# Side-chain swaps in a nanobody against a Bradyrhizobium DUF1330 protein

The starting design was a nanobody (VHH) of 120 residues, modelled against a DUF1330 domain-containing protein from Bradyrhizobium. Every structure and binding outcome described here was computed, not measured.

Target sequence: MPKAYWIVHVTVHNEARYPEYLAAAMPVFEKYGANFIVRNGPYEVVEGATRQRNFVIEFKDRTTAMKCYTCADYQAAKAIRQKYSDGDFVIIDGPE

Starting design: EVQLLESGGGEVQPGGSLRLSCAASGFTMSKYVMSWYRQAPGKQREWVSVILVDGVATYAESVKGRFTISRDNAKNTLYLQMSSLRAEDTAVYYCARQPDDFDYNGKKSWGQGTLVTVKP

Structure prediction before any mutation:
């Protein structure tokens, strides 16, 4: 099974409150074996546009990546995230 | 060197109370978001509570109204006041300096934990 990835771009508009999401989401990411291989590093836009914060999160396969997103605990964390940020989330297969 | 040391765990009867403490060294606690987590044997670690830099606290639904997170900046110590304890609160409780989103897989500072047992 190929690995799968969350490709995530987020703009945080309430920096003081966003950590509530981070605290709620962390155990869910641990449960599903999320590996943050790009973690909001410094970046340069070379064409087009992106958002404030950018991540690549690796999972063992597509099923696991999707279960992390769809599970009740992550959906509760997402509700918090959406109060304080706007984001684009893509779940995509890596190469074999 | 960042260190966190939890204490105050023990056995209690249902309905009882405990106060957990987390003494911090190697950093100024008031500059960081601080959290409590817990893990029952054989279960996934779960979030309990977080206190933000400005002092605003939030709680997991399962403990809201029964637990209070606080800190004493002069003692560099985080607290969890637990009341109305139930059997399902039995777990090892961990204090954490909460990472931001660029540190999800980065170095996280955890204490060694303190065991709370609520006897059935």
């Amino acid at each position: 099974m190929p690995k799968a990835y969350w490709i995530v771009h987020v703009t945080v508009h309430n920096e003081a409150r966003y950590p509530e999401y981070l605290a709620a989401a962390m155990p869910v990411f641990e449960k599903y074996g999320a590996n943050f291989i790009v973690r909001n590093g410094p970046y340069e836009v070379v064409e087009g546009a992106t958002r404030q914060r950018n991540f690549v999160i690796e999972f063992k396969d597509r099923t696991t990546a999707m279960k992390c997103y769809t599970c009740a605990d992550y959906q509760a964390a997402k509700a918090i995230r959406q109060k304080y940020s706007d984001g684009d989330f893509v779940i995509i297969d890596g190469p074999e | 060197e960042v260190q966190l040391l939890e204490s105050g765990g023990g056995e209690v009867q249902p309905g009882g109370s405990l106060r957990l403490s987390c003494a911090a060294s190697g950093f100024t606690m008031s500059k960081y978001v601080m959290s409590w987590y817990r893990q029952a044997p054989g279960k996934q670690r779960e979030w309990v509570s977080v206190i933000l830099v400005d002092g605003v606290a939030t709680y997991a639904e399962s403990v809201k109204g029964r637990f209070t997170i606080s800190r004493d900046n002069a003692k560099n110590t985080l607290y969890l006041q637990m009341s109305s304890l139930r059997a399902e609160d039995t777990a090892v409780y961990y204090c954490a300096r909460q990472p931001d989103d660029f540190d999800y897989n980065g170095k996280k500072s955890w204490g060694q934990g303190t065991l709370v047992t609520v006897k059935p």

Residues are numbered sequentially along each chain, not by an antibody scheme. The nanobody sat mainly on a helical stretch of the target from R17 to K31. Its V33, V50, L52, V56 and T58 covered target R17, P19, E20 and A23, and its D54 formed a salt bridge with R17. Framework residues Y37, Q44 and W47 lay further along the stretch. In CDR3, Q98 touched target A23, K108 met target M26, and D101 paired with target R53.

Each new design was made from, and compared with, the best one so far, called the parent.

## Q98F

The CDR3 swap Q98F raised predicted affinity and was kept. Glutamine had touched only target A23, whereas phenylalanine also reached L22, probably a better match for this nonpolar patch. Binder D103 replaced D101 as the partner of target R53.

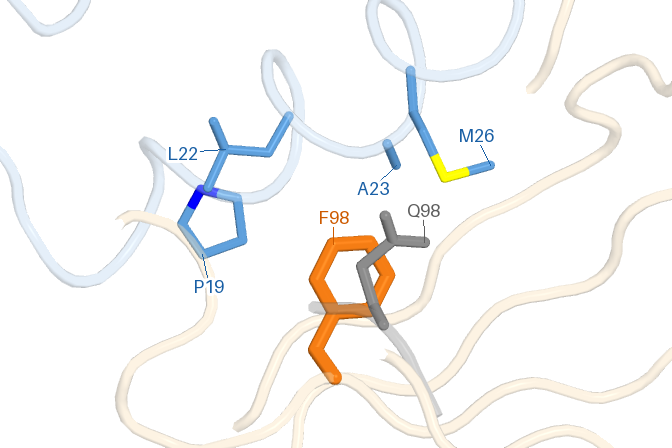
Q98F beside target P19, L22, A23 and M26, with the old side chain gray, the new one orange and target residues blue. Each close-up shows one of several predicted models, with close polar atoms joined by dashes; the text follows the consensus of the predictions, so the two can differ.

## T58R

With T58R in CDR2, the design was less likely to bind, by the model. Threonine had rested on target E20, but arginine met A23 instead of pairing with that acid. The pose shifted, perhaps to accommodate the longer side chain, and binder Y37 lost its hydrogen bond to the A23 backbone.

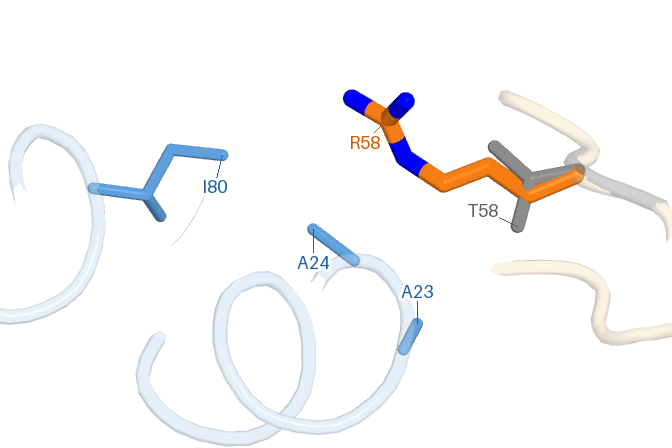
T58R with target A23, A24 and I80, the old binder laid onto the new pose.

## D103E

Predicted affinity was lower after D103E in CDR3. Aspartate had lain against target L22 and F55 and formed a salt bridge with R53. Glutamate held no steady contact and the nanobody moved, suggesting that the same charge on a longer side chain did not fit.

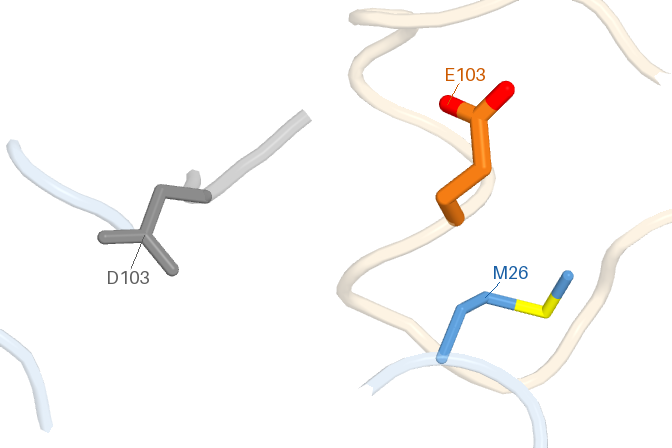
D103E with target M26, the old binder laid onto the new pose.

## V50Y and Y104Q

Combining V50Y in CDR2 with Y104Q in CDR3 lowered predicted affinity. The new tyrosine reached target M26 as well as A23. Position 104 gave up target N40 and P42 and gained a backbone-to-backbone hydrogen bond with R39. The pose shifted and binder Y37 lost its hold on the helix, although neither swap could be blamed alone.

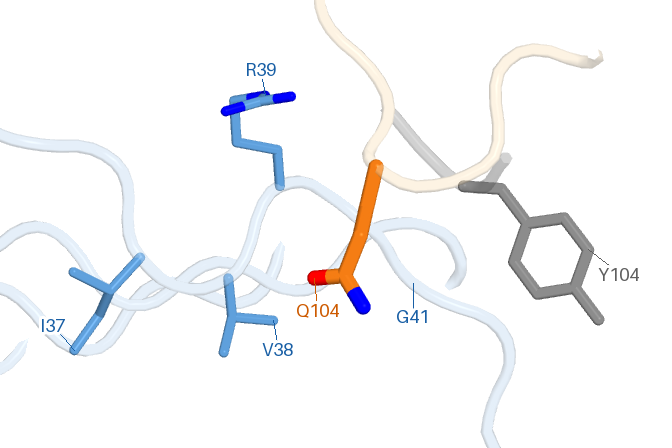
Y104Q with target I37, V38, R39 and G41, the old binder laid onto the new pose.

## F98I and D103G

By the model, F98I with D103G made binding more likely, and this design became the parent. Isoleucine retained target L22 and A23. Glycine gave up the salt bridge to target R53 and only grazed R39, while binder D101 gained a hydrogen bond to target N40. Glycine may have let the loop resettle, but this design did not separate the two effects.

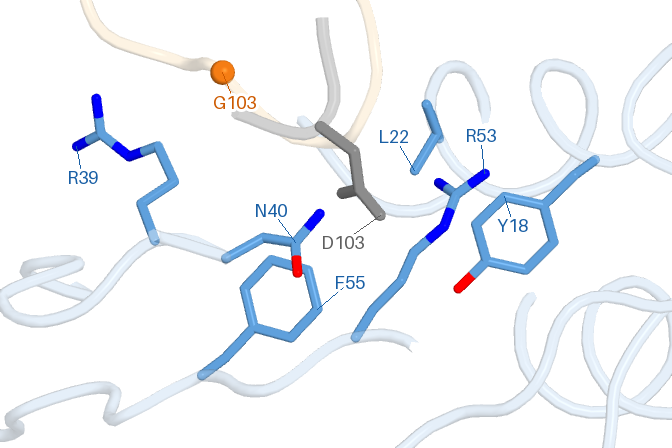
D103G with target Y18, L22, R39, N40, R53 and F55.

## D54T

D54T in CDR2 gave a much lower predicted affinity. Aspartate had formed a salt bridge with target R17, which neutral threonine cannot do. That loss was a plausible cause, though the design could not be placed reliably on the target.

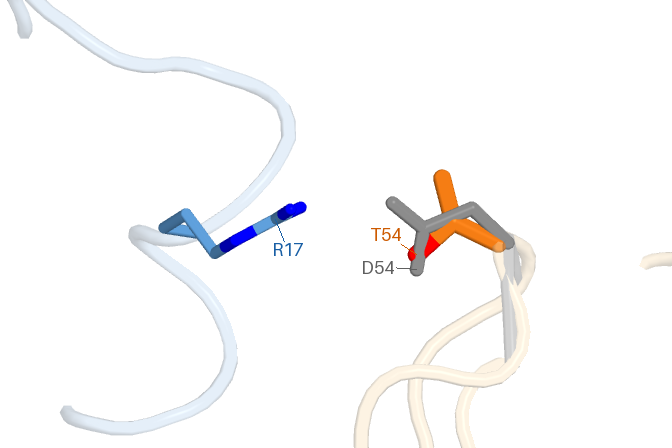
D54T with target R17, the variant laid onto the parent's pose.

## I98T

The model rated I98T far less likely to bind. Threonine kept target A23 but lost L22, and a backbone hydrogen bond between binder F102 and target R39 disappeared. A smaller, more polar side chain probably covered the nonpolar patch poorly.

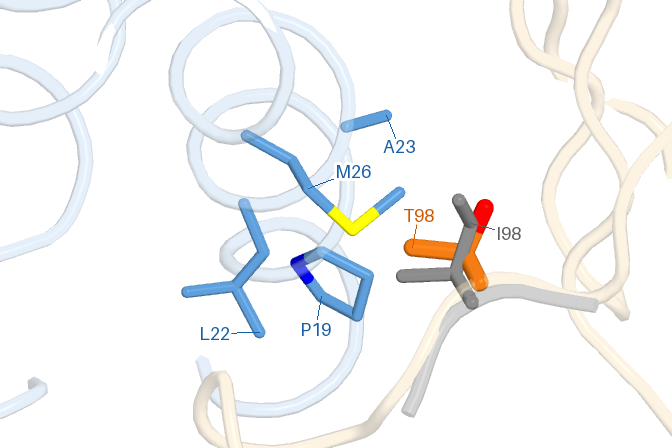
I98T with target P19, L22, A23 and M26.

## T58S

Predicted affinity was higher with T58S, which was carried forward. Serine, like threonine, touched target E20 and hydrogen-bonded to it, so the methyl group appeared dispensable. Binder W110 gained a hydrogen bond to target E30, but the contacts at position 58 did not themselves explain the gain.

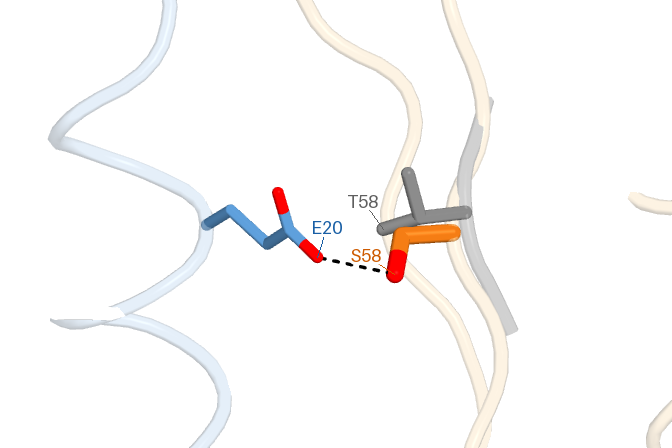
T58S with target E20.

## I98F

Restoring phenylalanine through I98F sharply lowered predicted affinity. The ring touched target L22 and A23, where this parent's isoleucine touched only A23. However, the pose shifted and binder F102 lost target Y21, A25 and F29. A ring that had improved on glutamine apparently suited the current loop much less than isoleucine did.

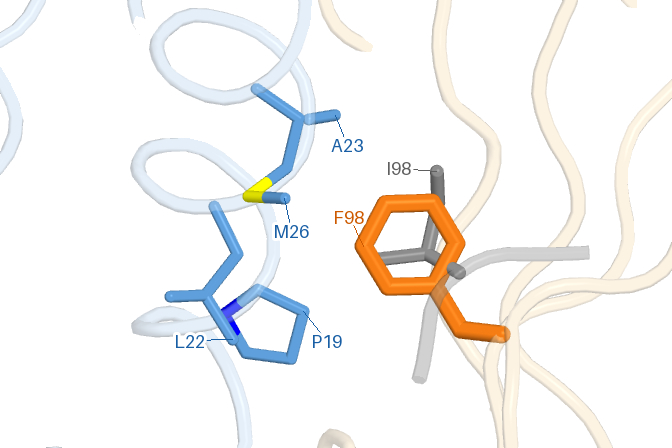
I98F with target P19, L22, A23 and M26.

## G103P

G103P left predicted affinity about the same, and the parent was retained. Both residues only brushed target R39. The tolerance for rigid proline suggested that glycine's flexibility was not essential here.

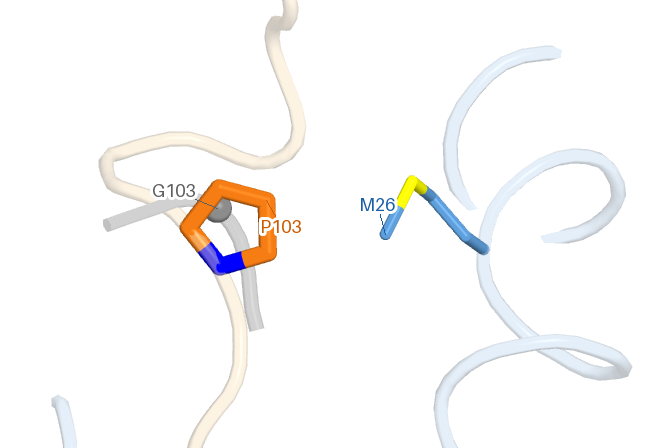
G103P with target M26.

## D100G

The CDR3 swap D100G made binding less likely in the model. Aspartate had scarcely met target L22, and glycine made only faint contact with L22 and R53. Elsewhere, binder L52 lost target P19 and binder W110 lost its bond to target E30, so the aspartate may have acted indirectly, by shaping the loop.

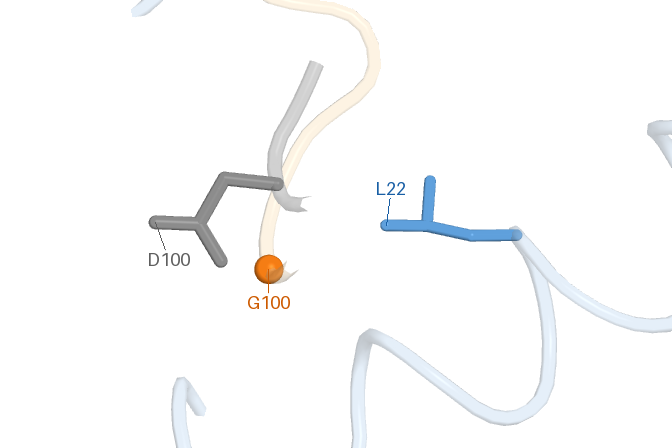
D100G with target L22.

## L52E

Predicted affinity fell steeply with L52E in CDR2. Leucine had lain against target R17 and P19, and no reliable pose emerged with glutamate. Despite the nearby arginine, this site seemed to need nonpolar contact more than another negative charge.

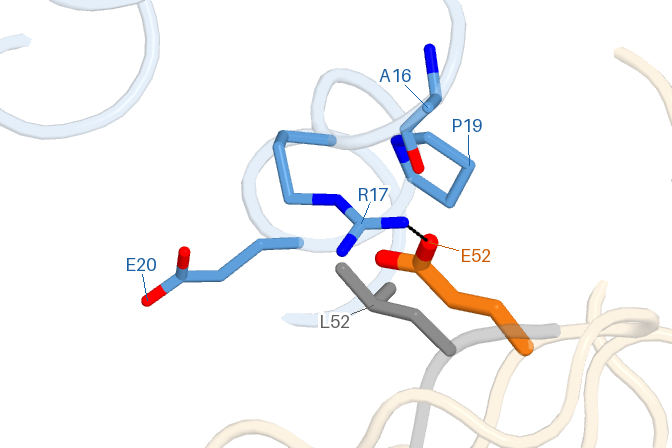
L52E with target A16, R17, P19 and E20.

## L52V and D101L

A design carrying both L52V and D101L was far less likely to bind, by the model. The shorter valine lost target P19 and only skimmed A16, R17 and E20. Leucine at 101 lost target N40 and hardly reached R39, while binder F102 came off target Y21 and A25. Reduced reach at 52, lost polarity at 101, or both could have been responsible.

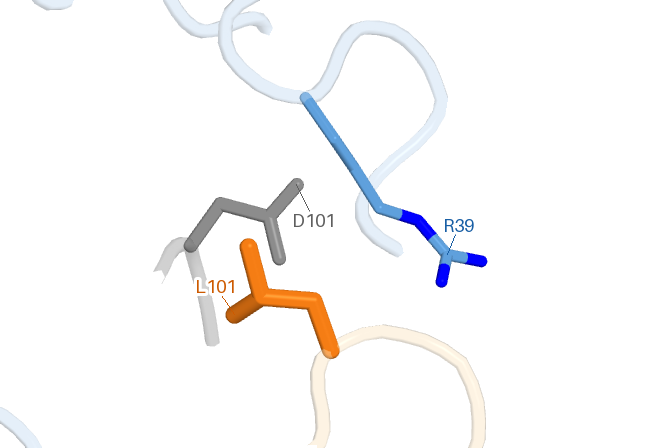
D101L with target R39, the old binder laid onto the new pose.

## Y104W

Y104W produced a higher predicted affinity and gave the new parent. Tyrosine had made only marginal contact with target R39, whereas tryptophan settled against M26. Its broad ring probably suited the flexible, nonpolar methionine.

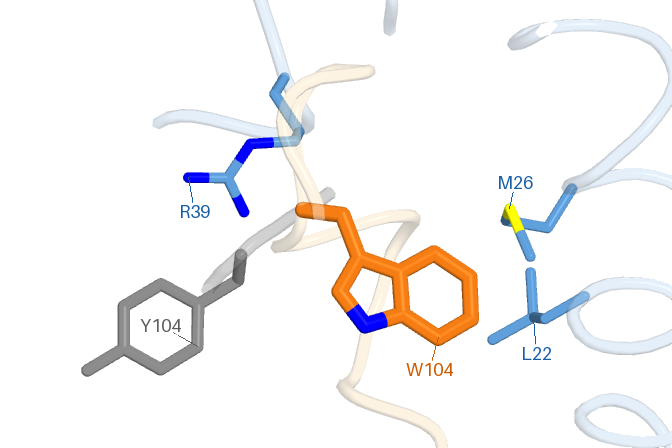
Y104W with target L22, M26 and R39.

## V33L and F102W

Together, V33L in CDR1 and F102W in CDR3 left predicted affinity much lower. Position 33 kept target P19. Phenylalanine had contacted target Y21, L22, A25, F29 and F36, but tryptophan lost Y21 and A25, and binder D101 parted from target N40. The larger ring may have fitted poorly, though an effect of V33L could not be excluded.

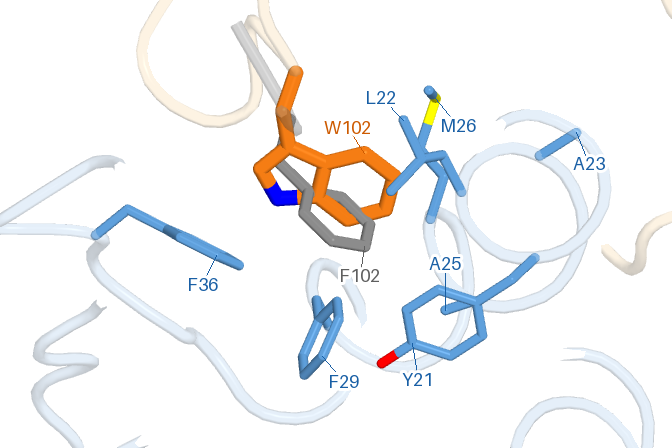
F102W with target Y21, L22, A23, A25, M26, F29 and F36.

## I98F

On the parent containing W104, I98F made binding far less likely, by the model. Phenylalanine added target P19 to isoleucine's L22 and A23, but binder D101 lost its hydrogen bond to target N40 and its salt bridge with R53. Extra bulk at 98 again seemed to come at the expense of other CDR3 contacts.

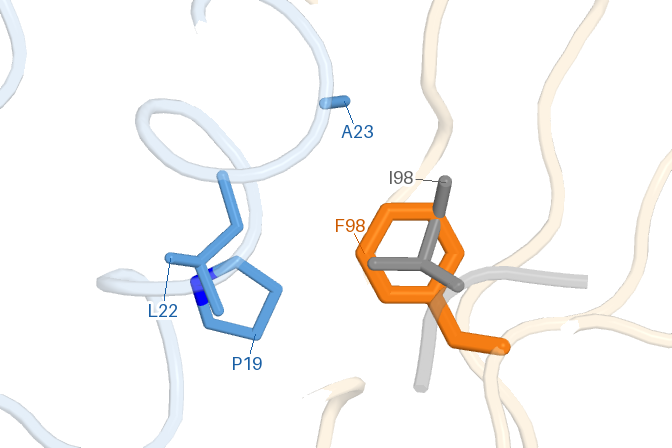
I98F with target P19, L22 and A23.

## The resulting design

The best design overall carried T58S, Q98I, D103G and Y104W relative to the start. Its predicted affinity was far higher than that of the starting design, and its interface was modelled with confidence.

Final sequence: EVQLLESGGGEVQPGGSLRLSCAASGFTMSKYVMSWYRQAPGKQREWVSVILVDGVASYAESVKGRFTISRDNAKNTLYLQMSSLRAEDTAVYYCARIPDDFGWNGKKSWGQGTLVTVKP

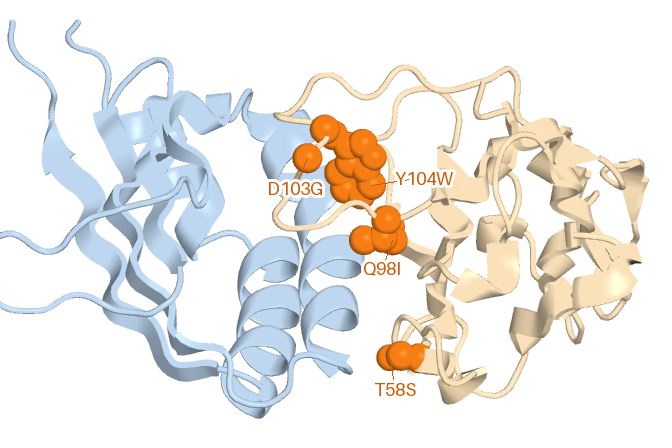
The final complex, with the target pale blue, the binder pale orange and side chains that differ from the start shown as orange spheres.

## What the predictions favored

The predictions favored nonpolar side chains of well-matched size along the target's helical surface. Binder L52 covered target R17 and P19, I98 covered target L22 and A23, and W104 covered target M26. Binder F102 lay among target Y21, L22, A25, F29 and F36, while framework Y37 and W47 held the region around target A23.

Polar contacts surrounded this core. The favored design had a small hydroxyl side chain at 58 for target E20, aspartate at 101 for target N40 and R53, and framework R45 and W110 for target E30. Aspartate was also preferred at binder positions 54 and 100, although neither was among the final contacts. Position 103 accepted glycine or proline.

The predictions argued against glutamate at binder positions 52 or 103, arginine at 58, and replacing I98 with threonine or phenylalanine. Larger residues at 33, 50 and 102 were disfavored only within paired swaps, so that evidence was weaker. An added local contact generally did not pay when the pose shifted and binder Y37 or F102 lost its grip.